# Substitutions in a nanobody against a Leptospira DUF1508 protein

The target is a DUF1508 domain-containing protein from Leptospira.

Target sequence: MKQYKSCLGVSELSNWKFFYKETSNGIYHFLGLRNSGNEVSYHGEGYDEVLSKCIEFAKIVEKNIQNI

Starting nanobody, numbered sequentially along the chain: QVQLVESGGGSVQAGGSLRLSCAASGYTLSDYLVGWFRQAPGKEREGVAALIDSFGLTYYADSVKGRFTVSLDNAKNTVYLQMNSLKPEDTALYYCAATSTSNLSPFIPSKFDYWGQGTQVTVSA

All structures and binding effects here are computed rather than measured, and would need experimental confirmation.

## Round 1: Ser102

The first substitution puts aspartate in place of the binder's Ser102, a CDR3 residue whose backbone hydrogen-bonds to target Asn38. With aspartate introduced, predicted affinity falls relative to the parent, meaning the best design so far. The variant has no reliable pose and is dropped. A negative charge may be unwelcome so near the target's Glu39.

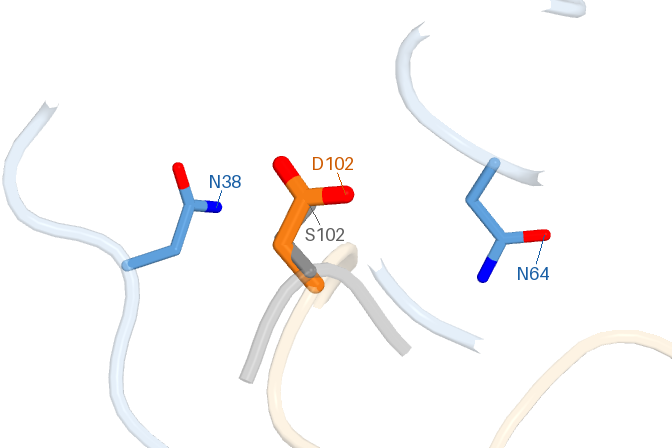
Aspartate in place of Ser102, overlaid on the parent's pose near Asn38 and Asn64, with the old side chain gray, the new one orange and target residues blue. Throughout, dashed lines are the polar contacts of just the one model drawn; the description keeps to bonds found in a majority of the models.

## Round 2: Pro106

Isoleucine goes in place of CDR3's Pro106, which packs against target Tyr42 and Phe57. The predicted effect on binding is a large reduction, so proline stays. The variant cannot be placed with confidence. Proline's ring restricts the backbone, and this parent may depend on that restraint.

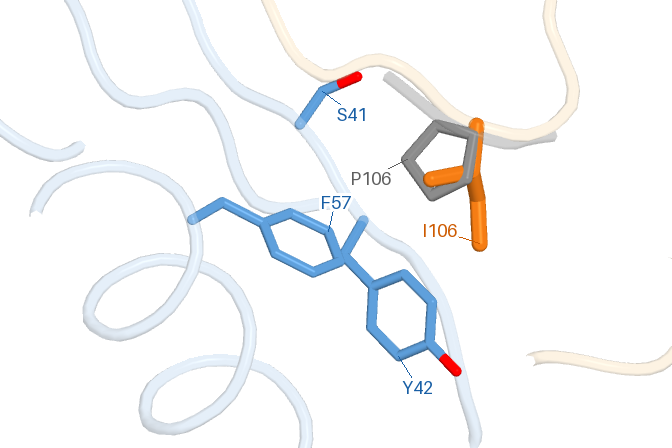
Isoleucine in place of Pro106, with target Ser41, Tyr42 and Phe57.

## Round 3: Tyr59 and Lys111

This round puts phenylalanine in place of Tyr59 in CDR2 and asparagine in place of Lys111 in CDR3. Tyr59 rests on target Lys53 and Phe57 and hydrogen-bonds to Glu56, while Lys111 forms a salt bridge with Glu39. With both substitutions, predicted association seems to deteriorate sharply, and neither is kept. No dependable pose emerges. The pair removes a hydroxyl and a positive charge that each engaged a target glutamate, and their effects cannot be separated.

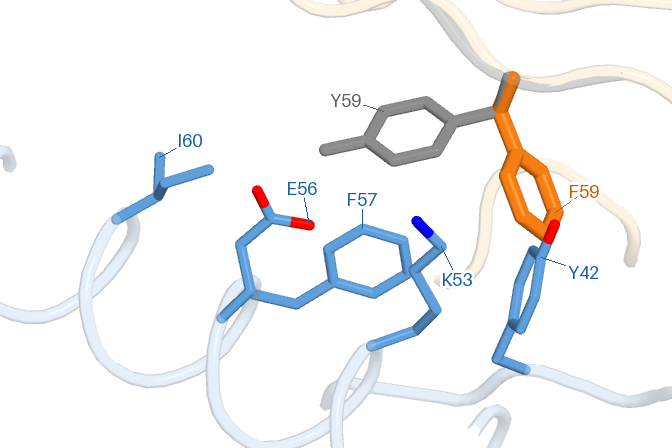
Phenylalanine in place of Tyr59, overlaid on the parent's pose near target Lys53, Glu56 and Phe57.

## Round 4: Leu104

Isoleucine goes in place of Leu104 in CDR3. The leucine makes backbone-to-backbone hydrogen bonds with target Glu39 and Ser41, and its side chain lies against Phe57, Ile60 and Val61. According to the prediction, isoleucine makes the binder better at holding the target, and this variant becomes the parent. The contacts are unchanged and do not explain the gain. Isoleucine branches next to the backbone, which may favor the extended shape needed to pair with a target strand.

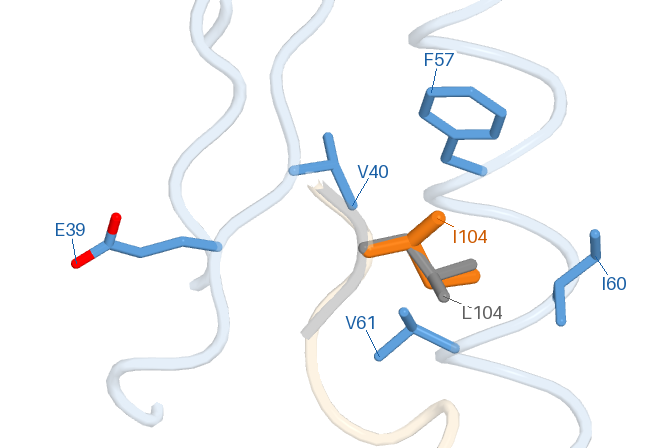
Isoleucine in place of Leu104, with target Glu39, Phe57, Ile60 and Val61.

## Round 5: Ile104

Next comes valine in place of Ile104, which pairs with the target strand and contacts Phe57, Ile60 and Val61. In the model, the binder with valine should bind much less avidly than the parent, so isoleucine stays. The pose becomes uncertain. Valine has the same branching but one carbon fewer, suggesting that the side chain must also reach far enough into this hydrophobic patch.

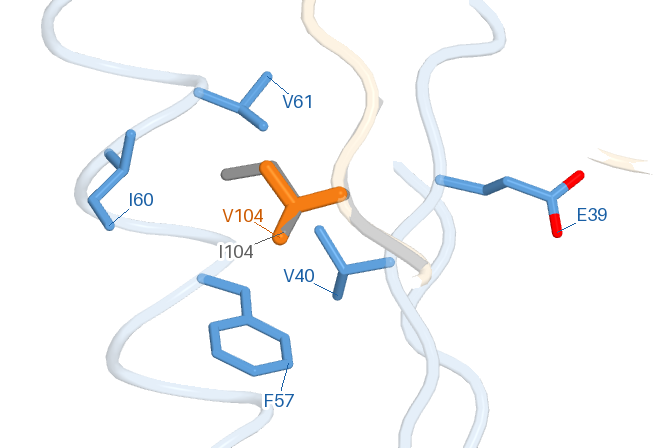
Valine in place of Ile104, with target Glu39, Phe57, Ile60 and Val61.

## Round 6: Pro106

Glycine goes in place of Pro106, the binder residue lying against target Tyr42 and Phe57. With glycine introduced, computed affinity falls steeply, and the parent stands. There is no trustworthy pose. Glycine offers the two aromatic rings no side chain and probably loosens the loop as well.

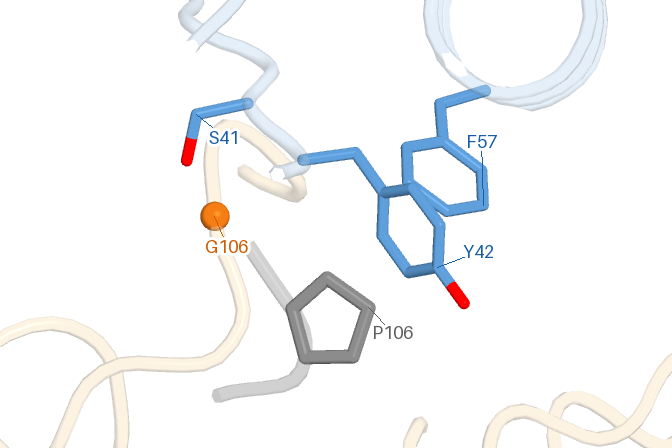
Glycine in place of Pro106, overlaid on the parent's pose near target Ser41, Tyr42 and Phe57.

## Round 7: Thr101

The substitution is aspartate in place of CDR3's Thr101, which in this parent only grazes target Ile60, Val61 and Asn64. The predicted effect is a large reduction in binding, so threonine remains. The variant finds no convincing position on the target. Even at a light contact, drawing a charge out of water beside nonpolar residues may be costly.

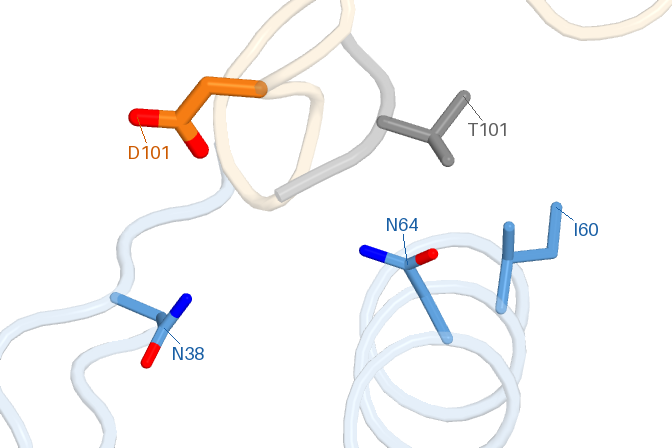
Aspartate in place of Thr101, overlaid on the parent's pose near target Asn38, Ile60 and Asn64.

## Round 8: Thr101 and Ser102

Aspartate in place of Thr101 is now combined with glutamate in place of Ser102. The threonine brushes target Ile60, Val61 and Asn64, and the serine hydrogen-bonds to Asn64 and, through its backbone, to Asn38. With this pair, modelled association seems to deteriorate greatly, and both are discarded. Again the pose is unreliable. Aspartate at 101 was already very unfavorable alone, so glutamate's own effect is unknown.

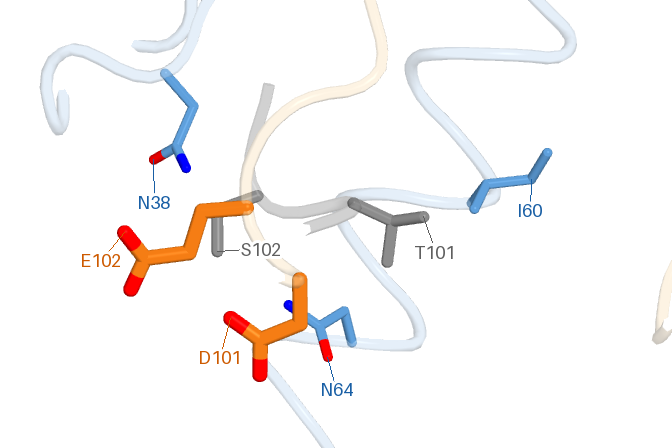
Aspartate in place of Thr101 and glutamate in place of Ser102, overlaid on the parent's pose near target Asn38, Ile60 and Asn64.

## Round 9: Pro106

Lysine goes in place of Pro106, which contacts target Tyr42 and Phe57. According to the prediction, lysine makes the binder far worse at holding the target, and it is rejected. No pose can be assigned confidently. A long, flexible, charged side chain probably suits this aromatic surface less well than a compact nonpolar one.

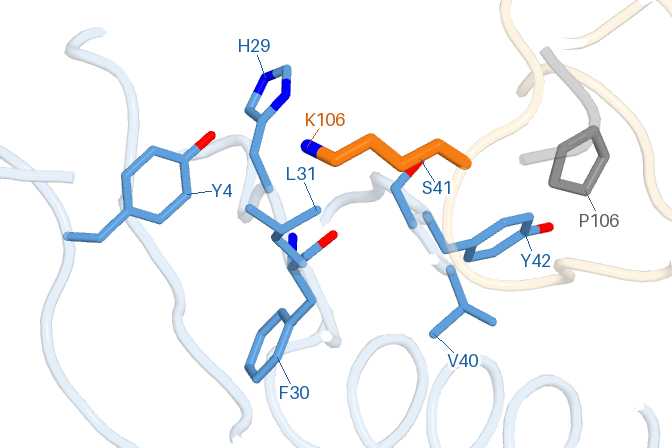
Lysine in place of Pro106, overlaid on the parent's pose near target residues including Val40, Ser41 and Tyr42.

## Round 10: Ile104

This round tries phenylalanine in place of Ile104, which sits against target Phe57, Ile60 and Val61. The binder with phenylalanine is expected to bind far less avidly than the parent, which is retained. Its placement is unresolved. The rigid ring may be too bulky to fit while the backbone pairs with Glu39 and Ser41.

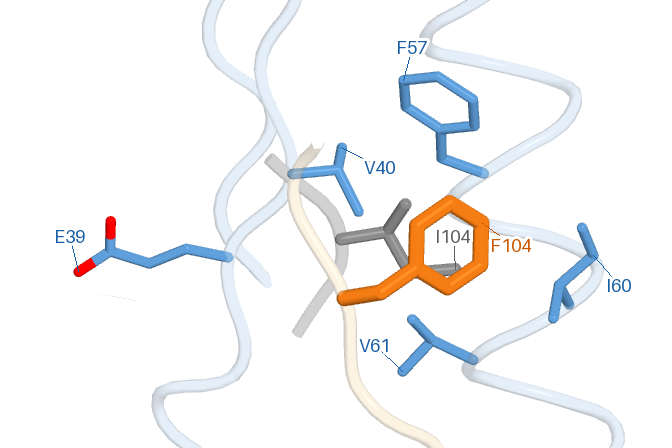
Phenylalanine in place of Ile104, overlaid on the parent's pose near target Glu39, Phe57, Ile60 and Val61.

## Round 11: Phe107

Glutamine goes in place of CDR3's Phe107, which packs against target Tyr42 and His43. With glutamine introduced, predicted affinity rises, giving a new parent. Gln107 keeps both contacts and adds hydrogen bonds to the backbone and side chain of His43. Its amide probably satisfies polar groups that a phenyl ring cannot. CDR2 also shifts: binder Leu57 gains contact with target Ile60 as binder Phe55 loses it, and binder Tyr59 lets go of Lys53 and Glu56.

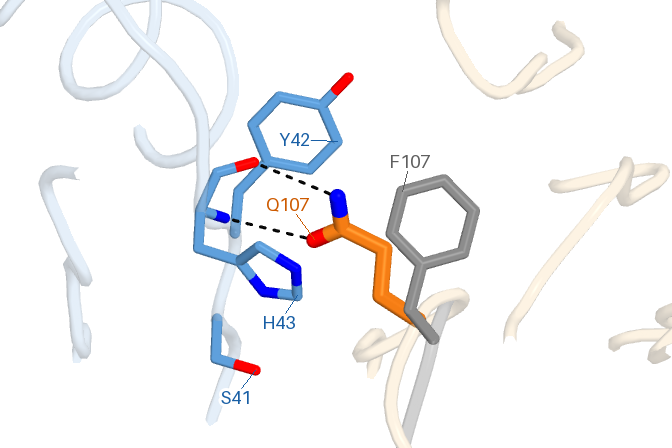
Glutamine in place of Phe107, with target Ser41, Tyr42 and His43.

## Round 12: Pro106

Isoleucine in place of Pro106 is tried again, in a parent whose proline packs only against target Phe57. The predicted effect on binding is about neutral, and proline stays. Ile106 reaches both Tyr42 and Phe57, but binder Ser105 loses its hydrogen bond to the Ser41 backbone, so gain and loss may cancel. The contrast with round 2 suggests that Ile104, Gln107 or both make the loop less reliant on proline.

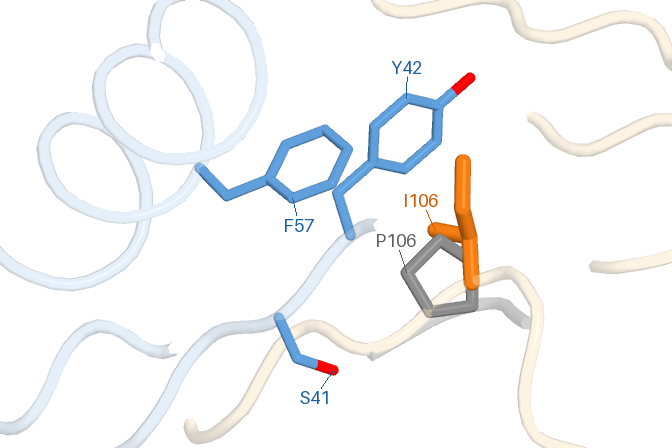
Isoleucine in place of Pro106, with target Ser41, Tyr42 and Phe57.

## Round 13: Thr101 and Pro106

Valine in place of Thr101 accompanies isoleucine in place of Pro106. In this parent, the threonine hydrogen-bonds to target Asn64 through both backbone and side chain, and the proline touches Phe57. With the two substitutions, predicted association seems to improve, and both are carried forward.

Val101 packs against Asn64 without those hydrogen bonds, and binder Phe55 gains contact with Ile60 and Asn64. Ile106 again spans Tyr42 and Phe57, and Ser105 again loses its bond to the Ser41 backbone. Since isoleucine alone was neutral, valine probably supplies the gain, at least alongside Ile106. Exchanging a hydroxyl for a methyl may help Phe55 settle against the target helix.

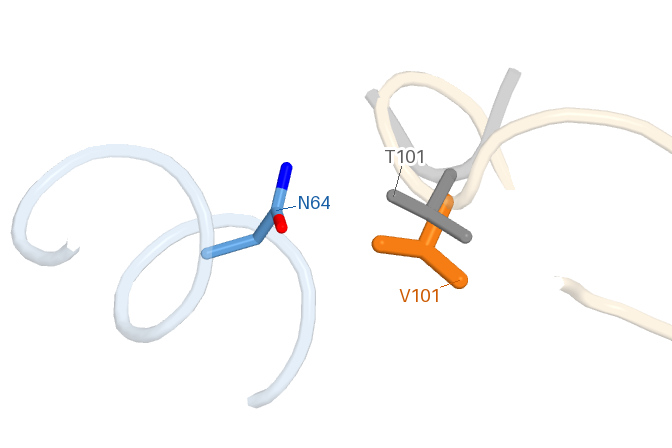
Valine in place of Thr101, with target Asn64.

## Round 14: Leu57

Alanine goes in place of the binder's Leu57, a CDR2 residue that contacts target Phe57 and Ile60. According to the prediction, alanine makes the binder worse at holding the target, so leucine stays. Ala57 only skims Ile60, binder Phe55 leaves Ile60 and Asn64, and Ile106 leaves Tyr42. Binder Asp53 now touches Ile60 and the Val101 backbone bonds to Asn64, but these apparently cannot replace the lost nonpolar packing.

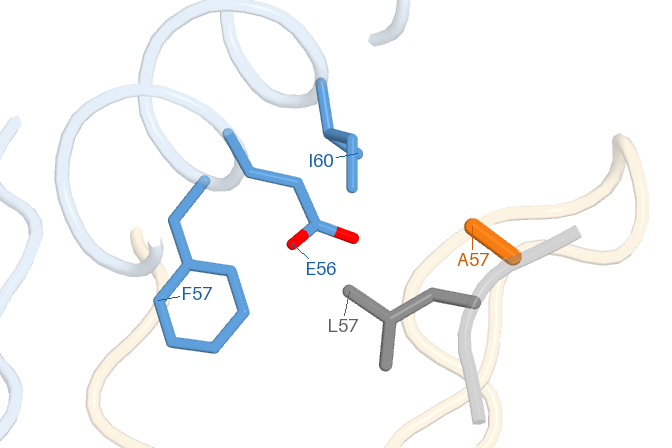
Alanine in place of binder Leu57, with target Glu56, Phe57 and Ile60.

## Round 15: Asp53

The substitution is proline in place of CDR2's Asp53, which has no persistent contact with the target. The binder with proline is predicted to bind about as avidly as the parent, and it is not adopted. Pro53 makes no lasting contact either. Binder Tyr59 trades Tyr42 for packing against Lys53 and Glu56 and a hydrogen bond to Glu56, while binder Leu57 loses target Phe57. These exchanges may roughly balance.

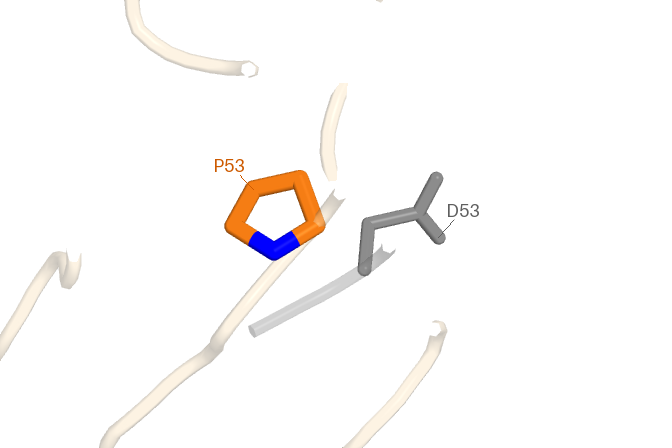
Proline in place of binder Asp53, with no target residue close enough to be drawn.

## Round 16: Leu57

Asparagine goes in place of binder Leu57, which rests on target Phe57 and Ile60. With asparagine introduced, computed affinity falls sharply, and leucine is kept. Asn57 retains only Ile60. Binder Ile52 picks up target Phe57, but Phe55 again loses Ile60 and Asn64. Asparagine is close to leucine in size yet fares worse than alanine, suggesting a penalty for placing an amide on this hydrophobic surface.

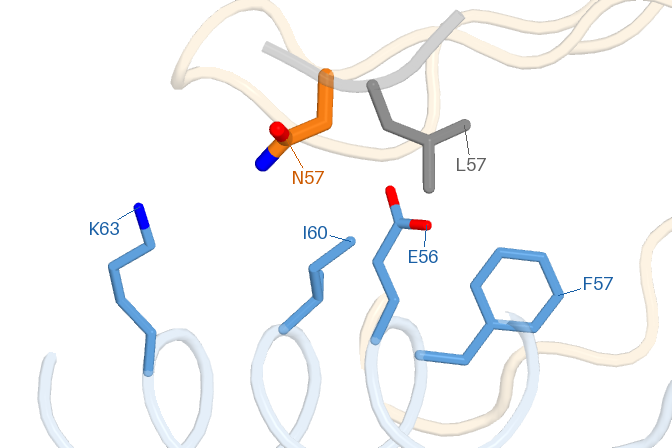
Asparagine in place of binder Leu57, with target Glu56, Phe57, Ile60 and Lys63.

## Round 17: Val101 and Ile104

This round puts methionine in place of Val101 and valine in place of Ile104. Val101 touches target Asn64, while Ile104 pairs with Glu39 and Ser41 and contacts Phe57, Ile60 and Val61. The predicted effect is a reduction in binding, and neither substitution is kept. Met101 still touches Asn64, though binder Phe55 no longer does, and Ser105 regains its bond to the Ser41 backbone. Val104 keeps the strand pairing but loses Ile60. That fits the shorter reach suspected in round 5, although methionine may also contribute.

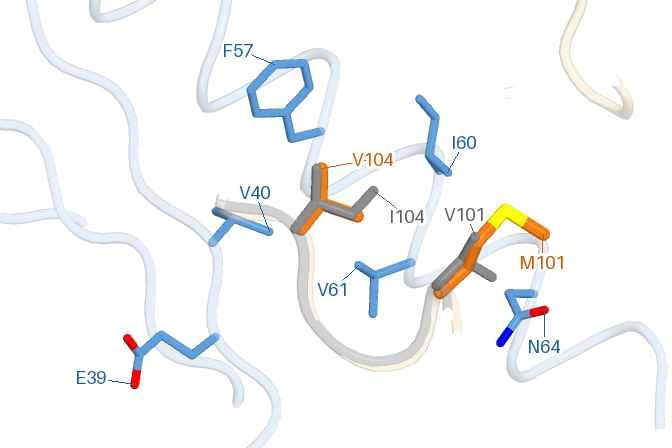
Methionine in place of Val101 and valine in place of Ile104, with target Glu39, Phe57, Ile60, Val61 and Asn64.

## Round 18: Tyr59

Arginine goes in place of binder Tyr59, which now packs against target Tyr42. With arginine, modelled association seems to deteriorate markedly, so tyrosine remains. The variant has no well-defined pose. Losing the aromatic ring may matter, as may bringing a positive charge near the target's Lys53.

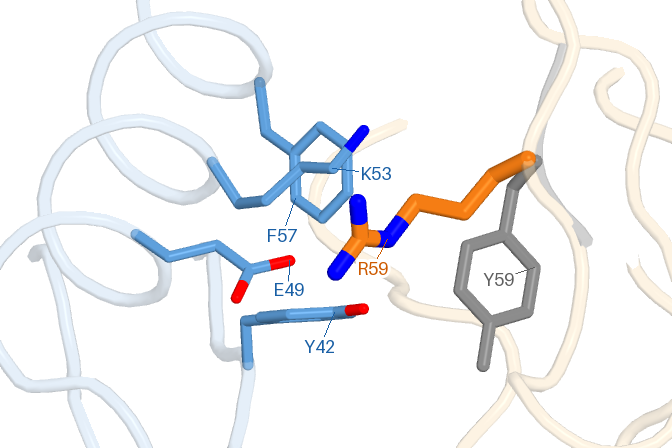
Arginine in place of Tyr59, overlaid on the parent's pose near target Tyr42, Glu49, Lys53 and Phe57.

## Round 19: Ile104

Tyrosine goes in place of Ile104, whose side chain meets target Phe57, Ile60 and Val61. According to the prediction, tyrosine makes the binder much worse at holding the target, and the parent stands. No credible pose is found. As with phenylalanine, the ring is probably too large, and it brings a hydroxyl to a nonpolar site.

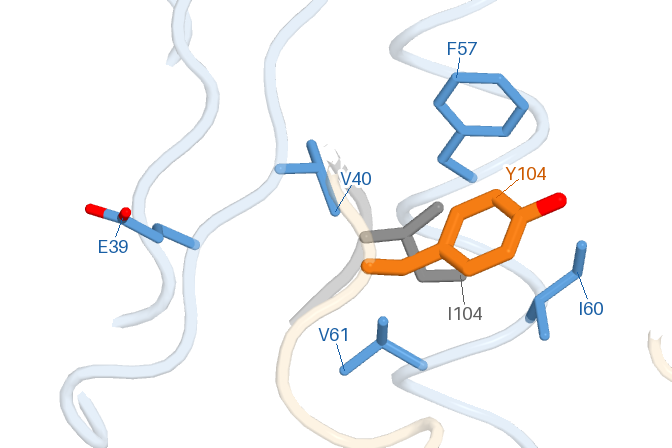
Tyrosine in place of Ile104, with target Glu39, Phe57, Ile60 and Val61.

## What the target wants from a binder

The best design comes from round 13 and carries Val101, Ile104, Ile106 and Gln107. It is predicted to bind far better than the starting nanobody, with a confidently modelled interface.

Final sequence: QVQLVESGGGSVQAGGSLRLSCAASGYTLSDYLVGWFRQAPGKEREGVAALIDSFGLTYYADSVKGRFTVSLDNAKNTVYLQMNSLKPEDTALYYCAATSVSNISIQIPSKFDYWGQGTQVTVSA

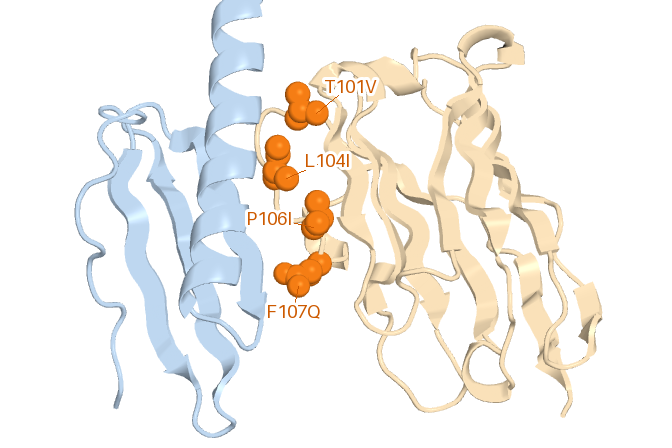
The final complex, with the target pale blue, the binder pale orange and the side chains that differ from the start as orange spheres.

The predictions favor a CDR3 that pairs with the target strand at Glu39 and Ser41 while covering the helix at Phe57, Ile60 and Val61. Binder position 104 does both and prefers isoleucine: leucine is less favorable, valine seems too short and aromatic rings too large. Position 106 suits proline or, with Ile104 and Gln107 present, isoleucine. Position 107 favors glutamine, which hydrogen-bonds to His43, and position 101 favors valine alongside Ile106.

In CDR2, the predictions favor leucine at 57 and tyrosine at 59, with Phe55 covering target Ile60, Lys63 and Asn64. Binder Ser102, Asn103, Ser105 and Lys111 supply polar contacts to target Asn38, Glu39 and Ser41, though of these only Ser102 was tested alone.

The predictions disfavor aspartate at binder positions 101 and 102, glycine or lysine at 106, arginine at 59, and alanine or asparagine at 57. Overall, they favor well-fitted nonpolar side chains against the target's helix and hydrogen-bonding groups along its strand.